Interviewer: The target is the co-chaperone DjlA N-terminal domain-containing protein from Erysipelotrichaceae.

Target sequence: MDDQEKRAYAEAILYAANRETGVSSSEFDYFEDFCRKQQMSGEEMREISAEITEGSRTLSEILCSIQNPESQRRLLYDLACMCDTDAGISETELQFLNEVSQMLKIDERTSKEIIRIAQALTMLERQRDRLISGEE

Starting nanobody, numbered sequentially along the chain: EVQLVESGGGVVQPGGSLRLSCVASRISDDDYLMAWYRQTPGNQRDWLATIFGDGFTFYADSVKGRFTVSRDNAKNTVYLQMNSLRPEDTALYYCRDFDSSYWGQGTLVTVSS

Here is the predicted structure of the unmutated complex.
């Protein structure tokens, strides 16, 4: 992933987190983890945080910079995981994921499978953690 | 490796205020960012706010408008001003720099009547 694409990826993550009522802690964790793994600087993170807070870039402008098909599919997966809480993915979140998928030109069947897999893996991880901790 | 020490916790009544401090052993210059977190027993740590080297701030929705983060670079210190405290704000509070993999002992805030 080149520098321009990784920046747009981080912007997409924070955009998704901030689109409704503001950024939750778990959503910020996704953004921070990505930035750390990509070795992004604090200055880049500040610029992205300011851009998203000010609303200076549209979703279309952000996604346009993500042209690698693998990155596009991975982004949809990551966003689906971010949206999938204990209560599941809400209808408005699913509509958002579908919009992202259309902008990324991911075919409908592939998109549905990616979202379904994200939900299944998240659910299994929660079940595993409950069993290990002894919670039912 | 940066060493961070939290302080300023205590017992306060609902509606009250507290100011937490986070003193760093050293802070690198412009790229350095610091964040506040809190944790209740049996739960993951929750991010609350980030302050960047130039003073730009970013807040979790749950505390926006009630909590304010600031920094004094001359003292290698970051502050968390907590206003309009509620019982659900009762937690251990931690500060951490972006590059650190360590957590300090935290400072306990208890909001109760």
């Amino acid at each position: 992933m080149d520098d321009q694409e990784k920046r747009a990826y981080a912007e997409a993550i924070l955009y998704a987190a901030n689109r409704e009522t503001g950024v939750s802690s778990s959503e910020f964790d996704y953004f921070e983890d990505f930035c750390r793994k990509q070795q992004m600087s604090g200055e880049e993170m500040r610029e992205i945080s300011a851009e998203i807070t000010e609303g200076s870039r549209t979703l279309s402008e952000i996604l346009c910079s993500i042209q690698n098909p693998e990155s596009q599919r991975r982004l949809l997966y990551d966003l689906a995981c971010m949206c999938d809480t204990d209560a599941g993915i809400s209808e408005t979140e699913l509509q958002f994921l579908n919009e992202v998928s259309q902008m990324l030109k991911i075919d409908e069947r592939t998109s549905k499978e990616i979202i379904r897999i994200a939900q299944a893996l998240t659910m299994l991880e929660r079940q595993r953690d409950r069993l290990i901790s002894g919670e039912e | 490796e940066v060493q961070l020490v939290e302080s300023g916790g205590g017992v306060v009544q609902p509606g009250g205020s507290l100011r937490l401090s986070c003193v760093a052993s050293r802070i690198s210059d412009d790229d350095y960012l610091m964040a506040w977190y809190r944790q209740t027993p049996g739960n993951q740590r929750d991010w609350l706010a980030t302050i960047f080297g130039d003073g730009f701030t970013f807040y979790a929705d749950s505390v926006k408008g009630r909590f304010t983060v600031s920094r004094d670079n001359a003292k290698n210190t970051v502050y968390l001003q907590m206003n309009s405290l509620r019982p659900e704000d009762t937690a251990l509070y931690y500060c951490r720099d972006f590059d650190s993999s360590y957590w300090g002992q935290g400072t306990l805030v208890t909001v109760s009547s």

Designer: Every structure here is a computer model, and every binding outcome is a prediction rather than a measurement.

Interviewer: The first round changes the binder's CDR1 and CDR2 with D30->S + L33->W + G55->D. What happens?

Designer: Of these, only L33 has a steady contact, against the target's M45. The set is predicted to be very harmful, and no reliable pose emerges. Tryptophan may be too bulky there, though losing a flexible glycine could also strain CDR2.

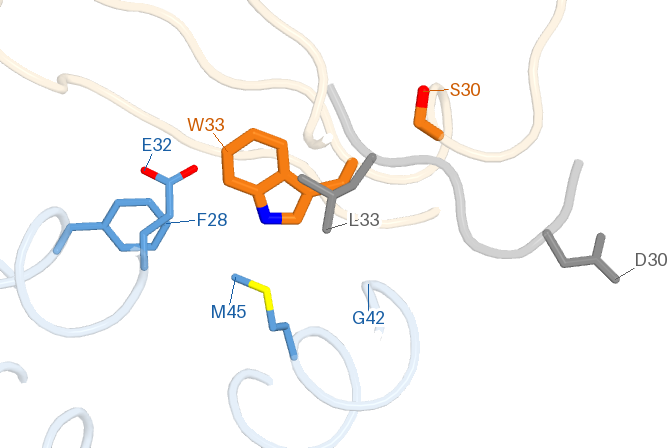
L33->W and D30->S near target F28, E32, G42 and M45, with old side chains gray, new ones orange and target residues blue. Here and below, any dashes link polar atoms that lie close in one sampled model; the text goes by what most predictions agree on, which may be fewer bonds.

Interviewer: What about L33->F + F52->I + F58->I?

Designer: L33 rests on target M45, F52 on M45, R46 and S49, and F58 on L14, V23 and F28. This is also predicted to be highly harmful, leaving the docking uncertain. Isoleucine is hydrophobic, but its branched shape may not replace a flat ring.

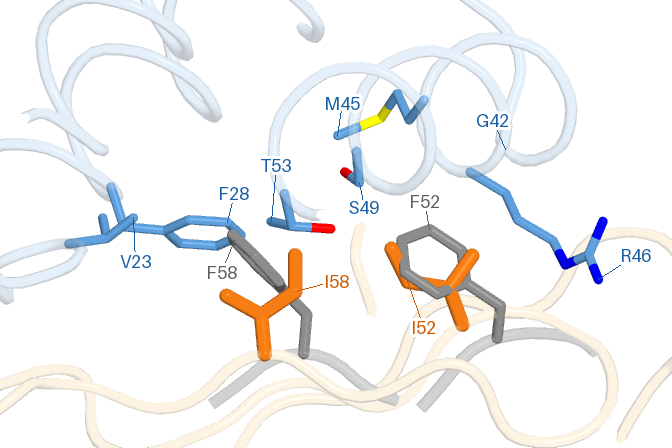
F52->I and F58->I by target V23, F28, M45, R46 and S49.

Interviewer: And L33->T + F98->W + S100->T?

Designer: L33 meets target M45, and S100 has no steady partner. In CDR3, F98 lies against target E32, C35, R36 and M45, its backbone hydrogen-bonding to R36. The combination is predicted to be helpful and becomes the current lead. W98 keeps those contacts and adds a hydrogen bond to the backbone of M40, while T33 only grazes G42. Tryptophan offers a ring NH that phenylalanine lacks, a plausible source of the gain, although no change is tested alone.

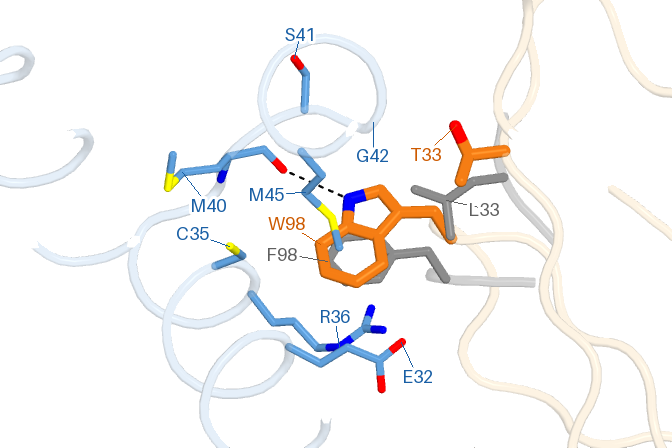
F98->W and L33->T with target E32, C35, R36, M40, G42 and M45.

Interviewer: From there, how does F52->N + F56->I + F58->H fare?

Designer: These CDR2 rings cover a broad patch of target: F52 on M45, R46 and S49, F56 on R46, S49 and A50, and F58 on L14, V23, F28 and now S49. Replacing them is predicted to be severely harmful. The model finds no convincing complex, probably because so much nonpolar surface goes at once.

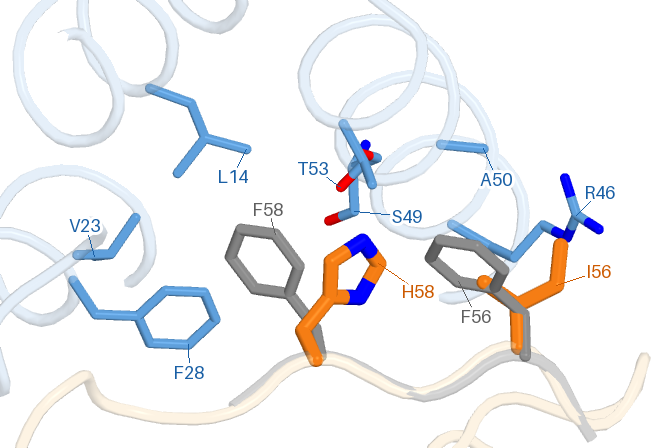
F58->H and F56->I, overlaid on the earlier pose, near target V23, F28, R46 and A50.

Interviewer: Next comes T33->L + F56->E.

Designer: T33 skims target G42, and F56 covers R46, S49 and A50. The pair is predicted to be very harmful. L33 packs against G42 and M45, but E56 hardly reaches R46 and A50 and forms no salt bridge. Since the starting design accommodates leucine at 33, I suspect the lost ring. An acid near an arginine does not guarantee pairing.

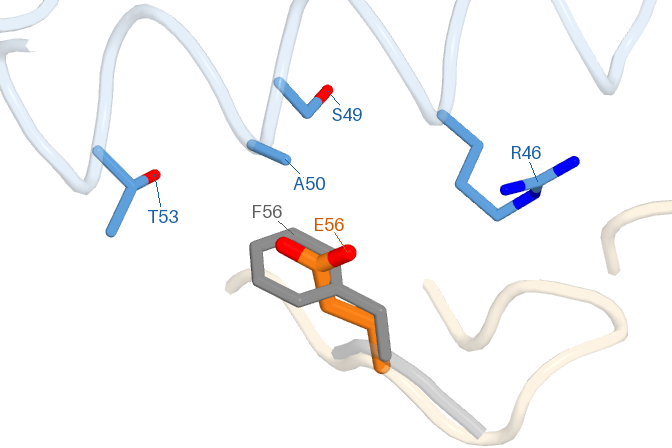
F56->E beside target R46, S49 and A50.

Interviewer: What do Y59->W + R96->D + W98->Y do?

Designer: Y59 brushes target V23, R96 sits near the like-charged R36, and W98 nestles among E32, C35, R36, M40 and M45. They are predicted to be harmful. D96 gains a salt bridge to R36 but lies close to E32, trading one repulsion for another. Y98 keeps the hydrogen bonds, yet loses C35 while reaching S41 and G42. W59 still only brushes V23, and the binder's D54 stops packing on R46. Those losses may outweigh the new bridge.

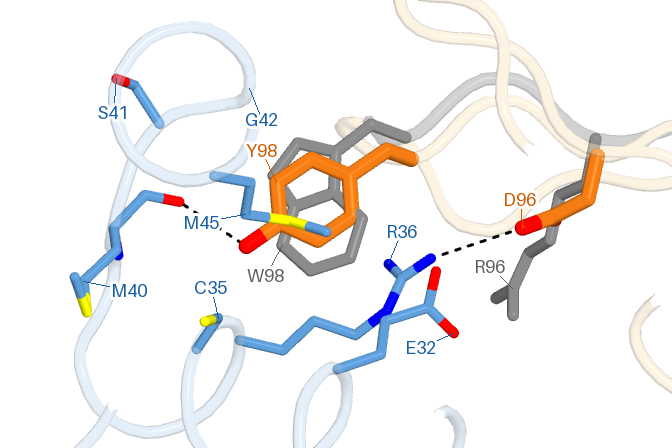
W98->Y and R96->D among target E32, C35, R36, M40 and M45.

Interviewer: How about Y32->W + T33->W + W98->Y?

Designer: Y32 has no steady contact, T33 grazes target G42, and W98 spans E32, C35, R36 and M45. The prediction is that this is strongly harmful. W32 stays out of contact, and W33 presses on E32 and M45. Y98 hydrogen-bonds to the backbones of C35 and M40 but no longer packs on E32 or C35. The large ring at 33 may compete with residue 98 for space.

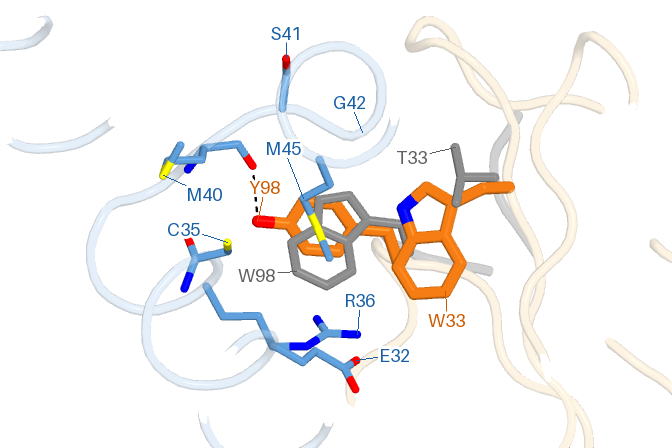
W98->Y and T33->W near target E32, C35, M40 and M45.

Interviewer: In CDR2, what follows from T50->A + F52->Y + D54->S?

Designer: T50 lightly touches target F28, F52 lies along M45, R46 and S49, and D54 packs and forms a salt bridge with R46. Changing them is predicted to be very harmful, with no dependable pose. Serine cannot supply the charge, and tyrosine's hydroxyl might fit poorly, but I cannot separate those effects.

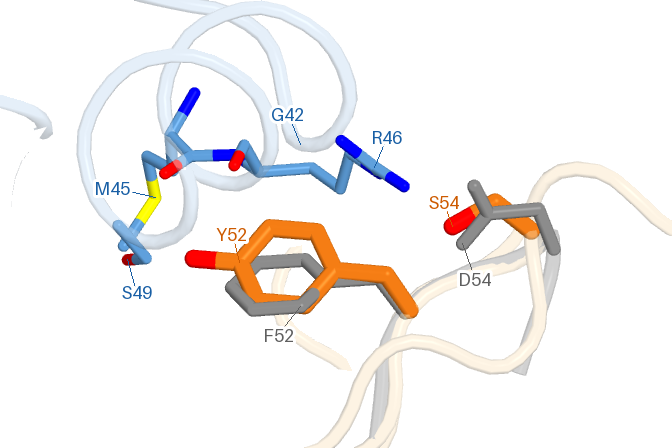
F52->Y and D54->S, overlaid on the earlier pose, by target M45, R46 and S49.

Interviewer: And D54->T + F58->Y?

Designer: D54 pairs with target R46, while F58 meets L14, V23, F28 and S49. Here too the result is predicted to be highly harmful, and the binder's placement is unresolved. The charge pair is removed again, and a hydroxyl may be unwelcome among mostly greasy neighbors.

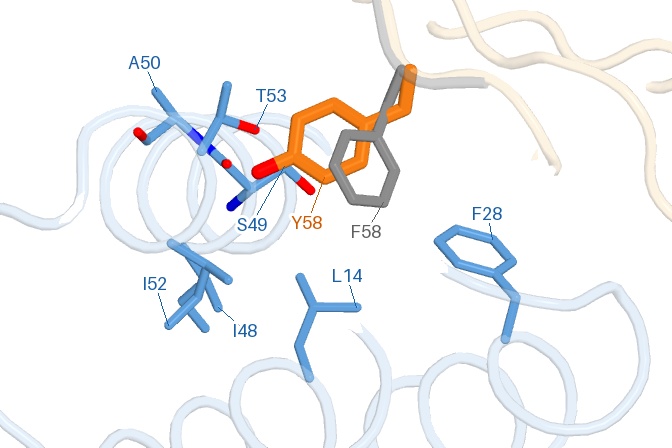
F58->Y, overlaid on the earlier pose, near target L14, F28 and S49.

Interviewer: Suppose the changes are D54->N + F56->Y.

Designer: Both residues lean on target R46, with F56 extending to S49 and A50. Together the changes are predicted to be very harmful. The pose shifts: N54 hydrogen-bonds to S49 and the R46 backbone, and Y56 moves along the helix to A50, T53 and E54, hydrogen-bonding to E54. The binder's W47, T50 and F52 gain packing, while F58 loses V23. Asparagine resembles aspartate without its charge, so the missing salt bridge is a reasonable suspect.

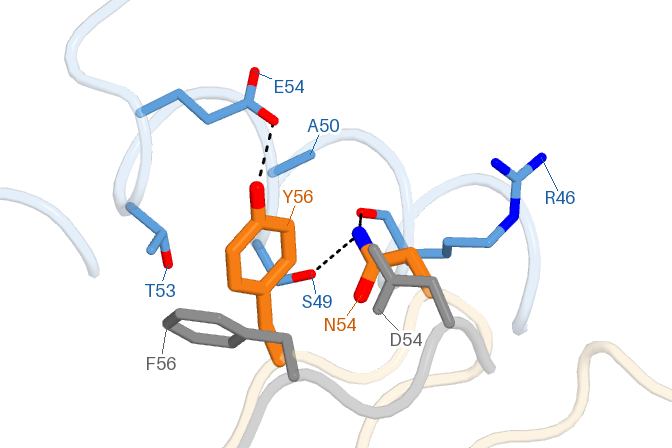
F56->Y and D54->N by target R46, S49, T53 and E54, with the old binder overlaid on the new pose.

Interviewer: What about D54->W + W98->M?

Designer: D54 holds target R46, and W98 sits across C35, R36 and M45 while bonding to M40. This pair is predicted to be severely harmful and yields no trustworthy complex. It probably weakens two anchors, removing both the charge pair and the ring with its hydrogen-bond donor.

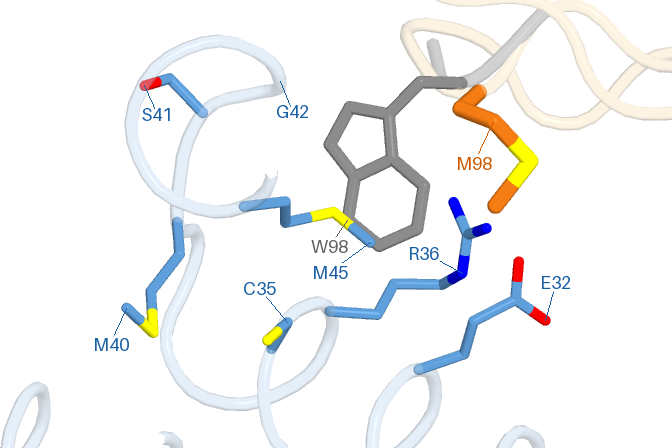
W98->M, overlaid on the earlier pose, among target C35, R36, M40 and M45.

Interviewer: How does F56->Y + R96->N compare with the current lead?

Designer: F56 rests on target R46, S49 and A50, and R96 is close to R36. The changes are predicted to be harmless, but bring no clear gain, so the lead stays. Y56 preserves the ring's packing, and N96 has no steady contact. Tyrosine seems tolerable here with D54 present, and relieving the repulsion apparently buys little, unless the two effects cancel.

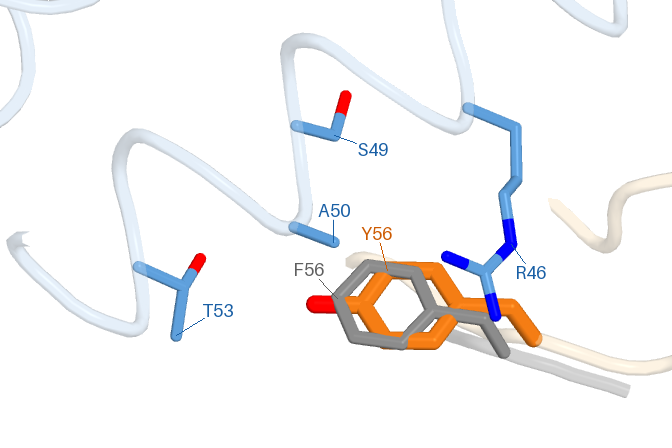
F56->Y against target R46, S49 and A50.

Interviewer: Then D54->P + F56->L + F58->Y?

Designer: D54 and F56 share target R46, and F58 reaches L14, V23, F28 and S49. The trio is predicted to be very harmful, without a credible binding mode. Beyond the lost salt bridge and the lost ring at 56, proline could distort the CDR2 turn.

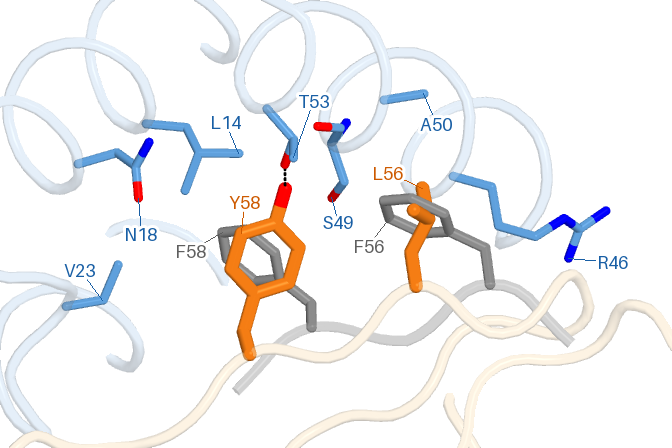
F58->Y and F56->L near target L14, V23, R46 and A50.

Interviewer: What happens with T33->N + F56->Y?

Designer: T33 just reaches target G42, and F56 covers R46, S49 and A50. A strongly harmful effect is predicted. Yet N33 packs on G42, and Y56 keeps its packing and adds a hydrogen bond to T53. The contacts do not explain the drop. Because Y56 is tolerated alongside N96, suspicion falls tentatively on N33.

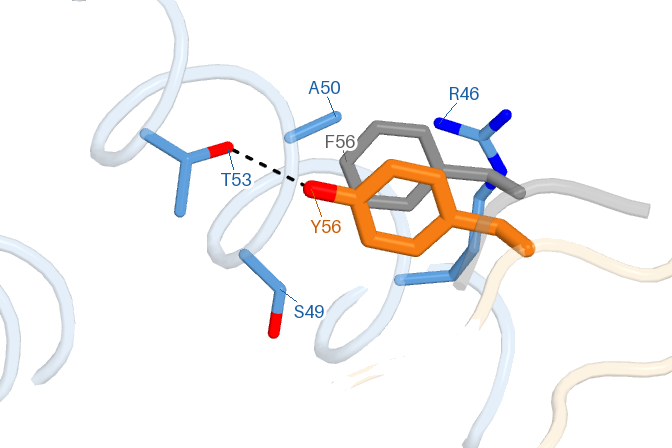
F56->Y with target R46, S49, A50 and T53.

Interviewer: And F52->W + F58->E?

Designer: F52 contacts target M45, R46 and S49, and F58 contacts L14, V23, F28 and S49. This is predicted to be plainly harmful. W52 keeps the old contacts and adds F28, but E58 only hydrogen-bonds to S49. The binder's F56 loses S49 and A50, and although framework Y37 and W47 gain contacts, D46 approaches the target's like-charged D29. The larger ring or the new charge may unsettle the CDR2 packing.

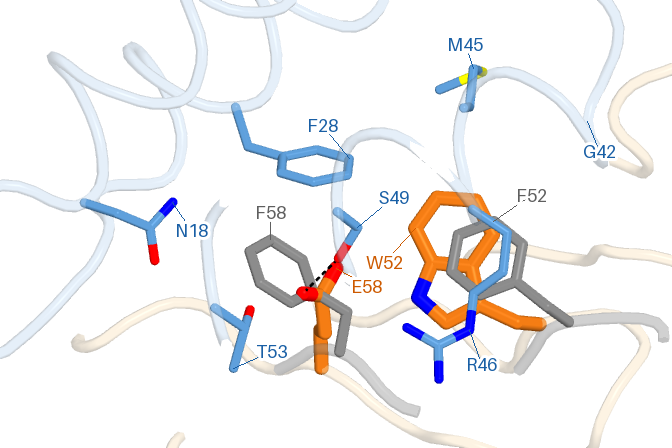
F52->W and F58->E by target F28, M45, R46 and S49.

Interviewer: What comes of G53->S + W98->I + T100->S?

Designer: Only W98 has steady contacts, with target E32, C35, R36, M40 and M45. The set is predicted to be highly harmful. I98 retains just M45, and neither serine engages the target. The binder's R96 gains a salt bridge to E32, while Y37 loses its hydrogen bond there. Isoleucine seems too small to fill the site and cannot donate a side-chain hydrogen bond.

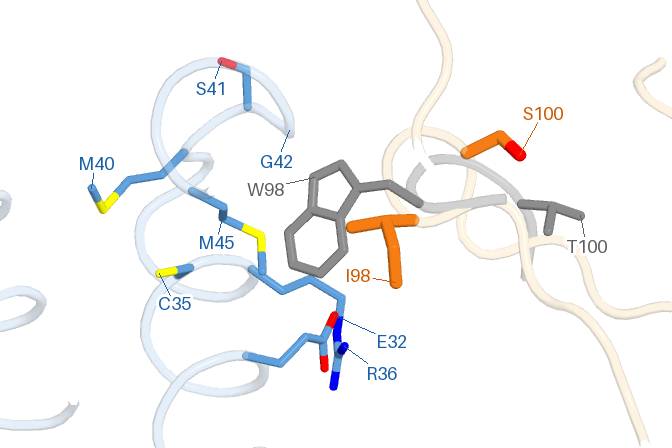
W98->I and T100->S near target E32, C35, R36, M40 and M45.

Interviewer: How about F56->N + F58->G + Y59->D?

Designer: F56 lies on the target helix at R46, S49 and A50, F58 reaches across to L14, V23 and F28, and Y59 skims V23. These changes are predicted to be very harmful, and no pose is well supported. Stripping out the rings likely leaves too little surface to pack with.

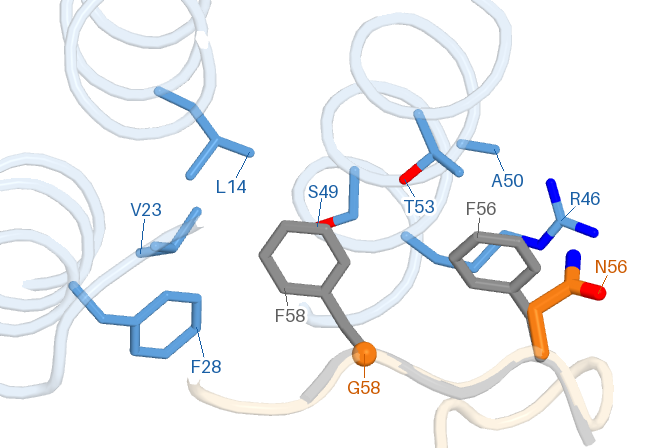
F56->N and F58->G, overlaid on the earlier pose, by target V23, F28, R46 and A50.

Interviewer: And M34->R + F58->L?

Designer: M34, in CDR1, has no steady contact, and F58 touches target L14, V23, F28 and S49. The pair is predicted to be helpful and becomes the current lead. R34 makes no steady contact either, L58 packs only on S49, and framework D61 gains contact with target S24. A smaller hydrophobic side chain might let the binder settle better, but the contacts give no clear explanation, and either change could be responsible.

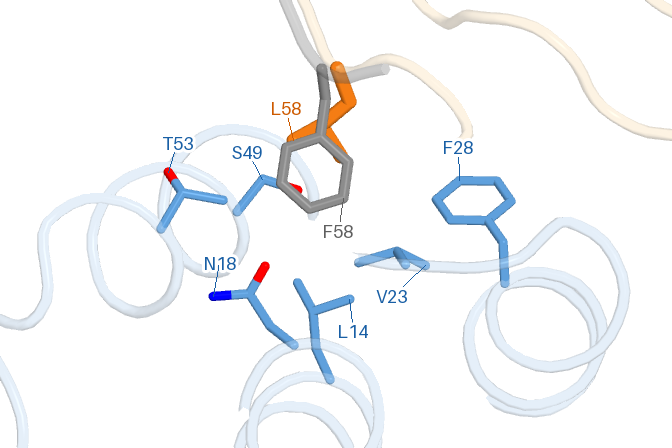
F58->L near target L14, V23, F28 and S49.

Interviewer: Which design is best overall?

Designer: That one, carrying L33->T + M34->R + F58->L + F98->W + S100->T. It has a confidently modeled interface and is predicted to be far better than the start.

Final sequence: EVQLVESGGGVVQPGGSLRLSCVASRISDDDYTRAWYRQTPGNQRDWLATIFGDGFTLYADSVKGRFTVSRDNAKNTVYLQMNSLRPEDTALYYCRDWDTSYWGQGTLVTVSS

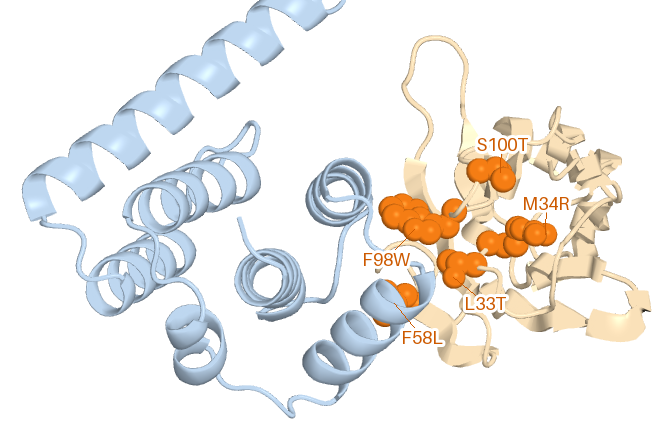
The final complex, with the target pale blue, the binder pale orange and the changed side chains as orange spheres.

Interviewer: So what does this target want from a binder?

Designer: The predictions favor tryptophan at binder position 98, packing on target E32, C35, R36 and M45 and hydrogen-bonding to the M40 backbone. In CDR2 they favor F52 and an aromatic ring at 56 along the helix from M45 to A50, with D54 pairing with R46. Position 58 appears to suit leucine or phenylalanine, and 33 a compact threonine.

The framework contributes too, though it is never varied: Y37 hydrogen-bonds to target E32, W47 packs on V23, S25 and F28, and D61 makes a backbone hydrogen bond with V23.

The predictions disfavor designs that lose the charge at 54, lose the ring at 52, 56 or 98, put a bulky ring at 33, or make 58 polar. Every round combines changes, so these preferences are inferences, but an added hydrogen bond or salt bridge repeatedly fails to make up for lost packing or the lost pairing with R46.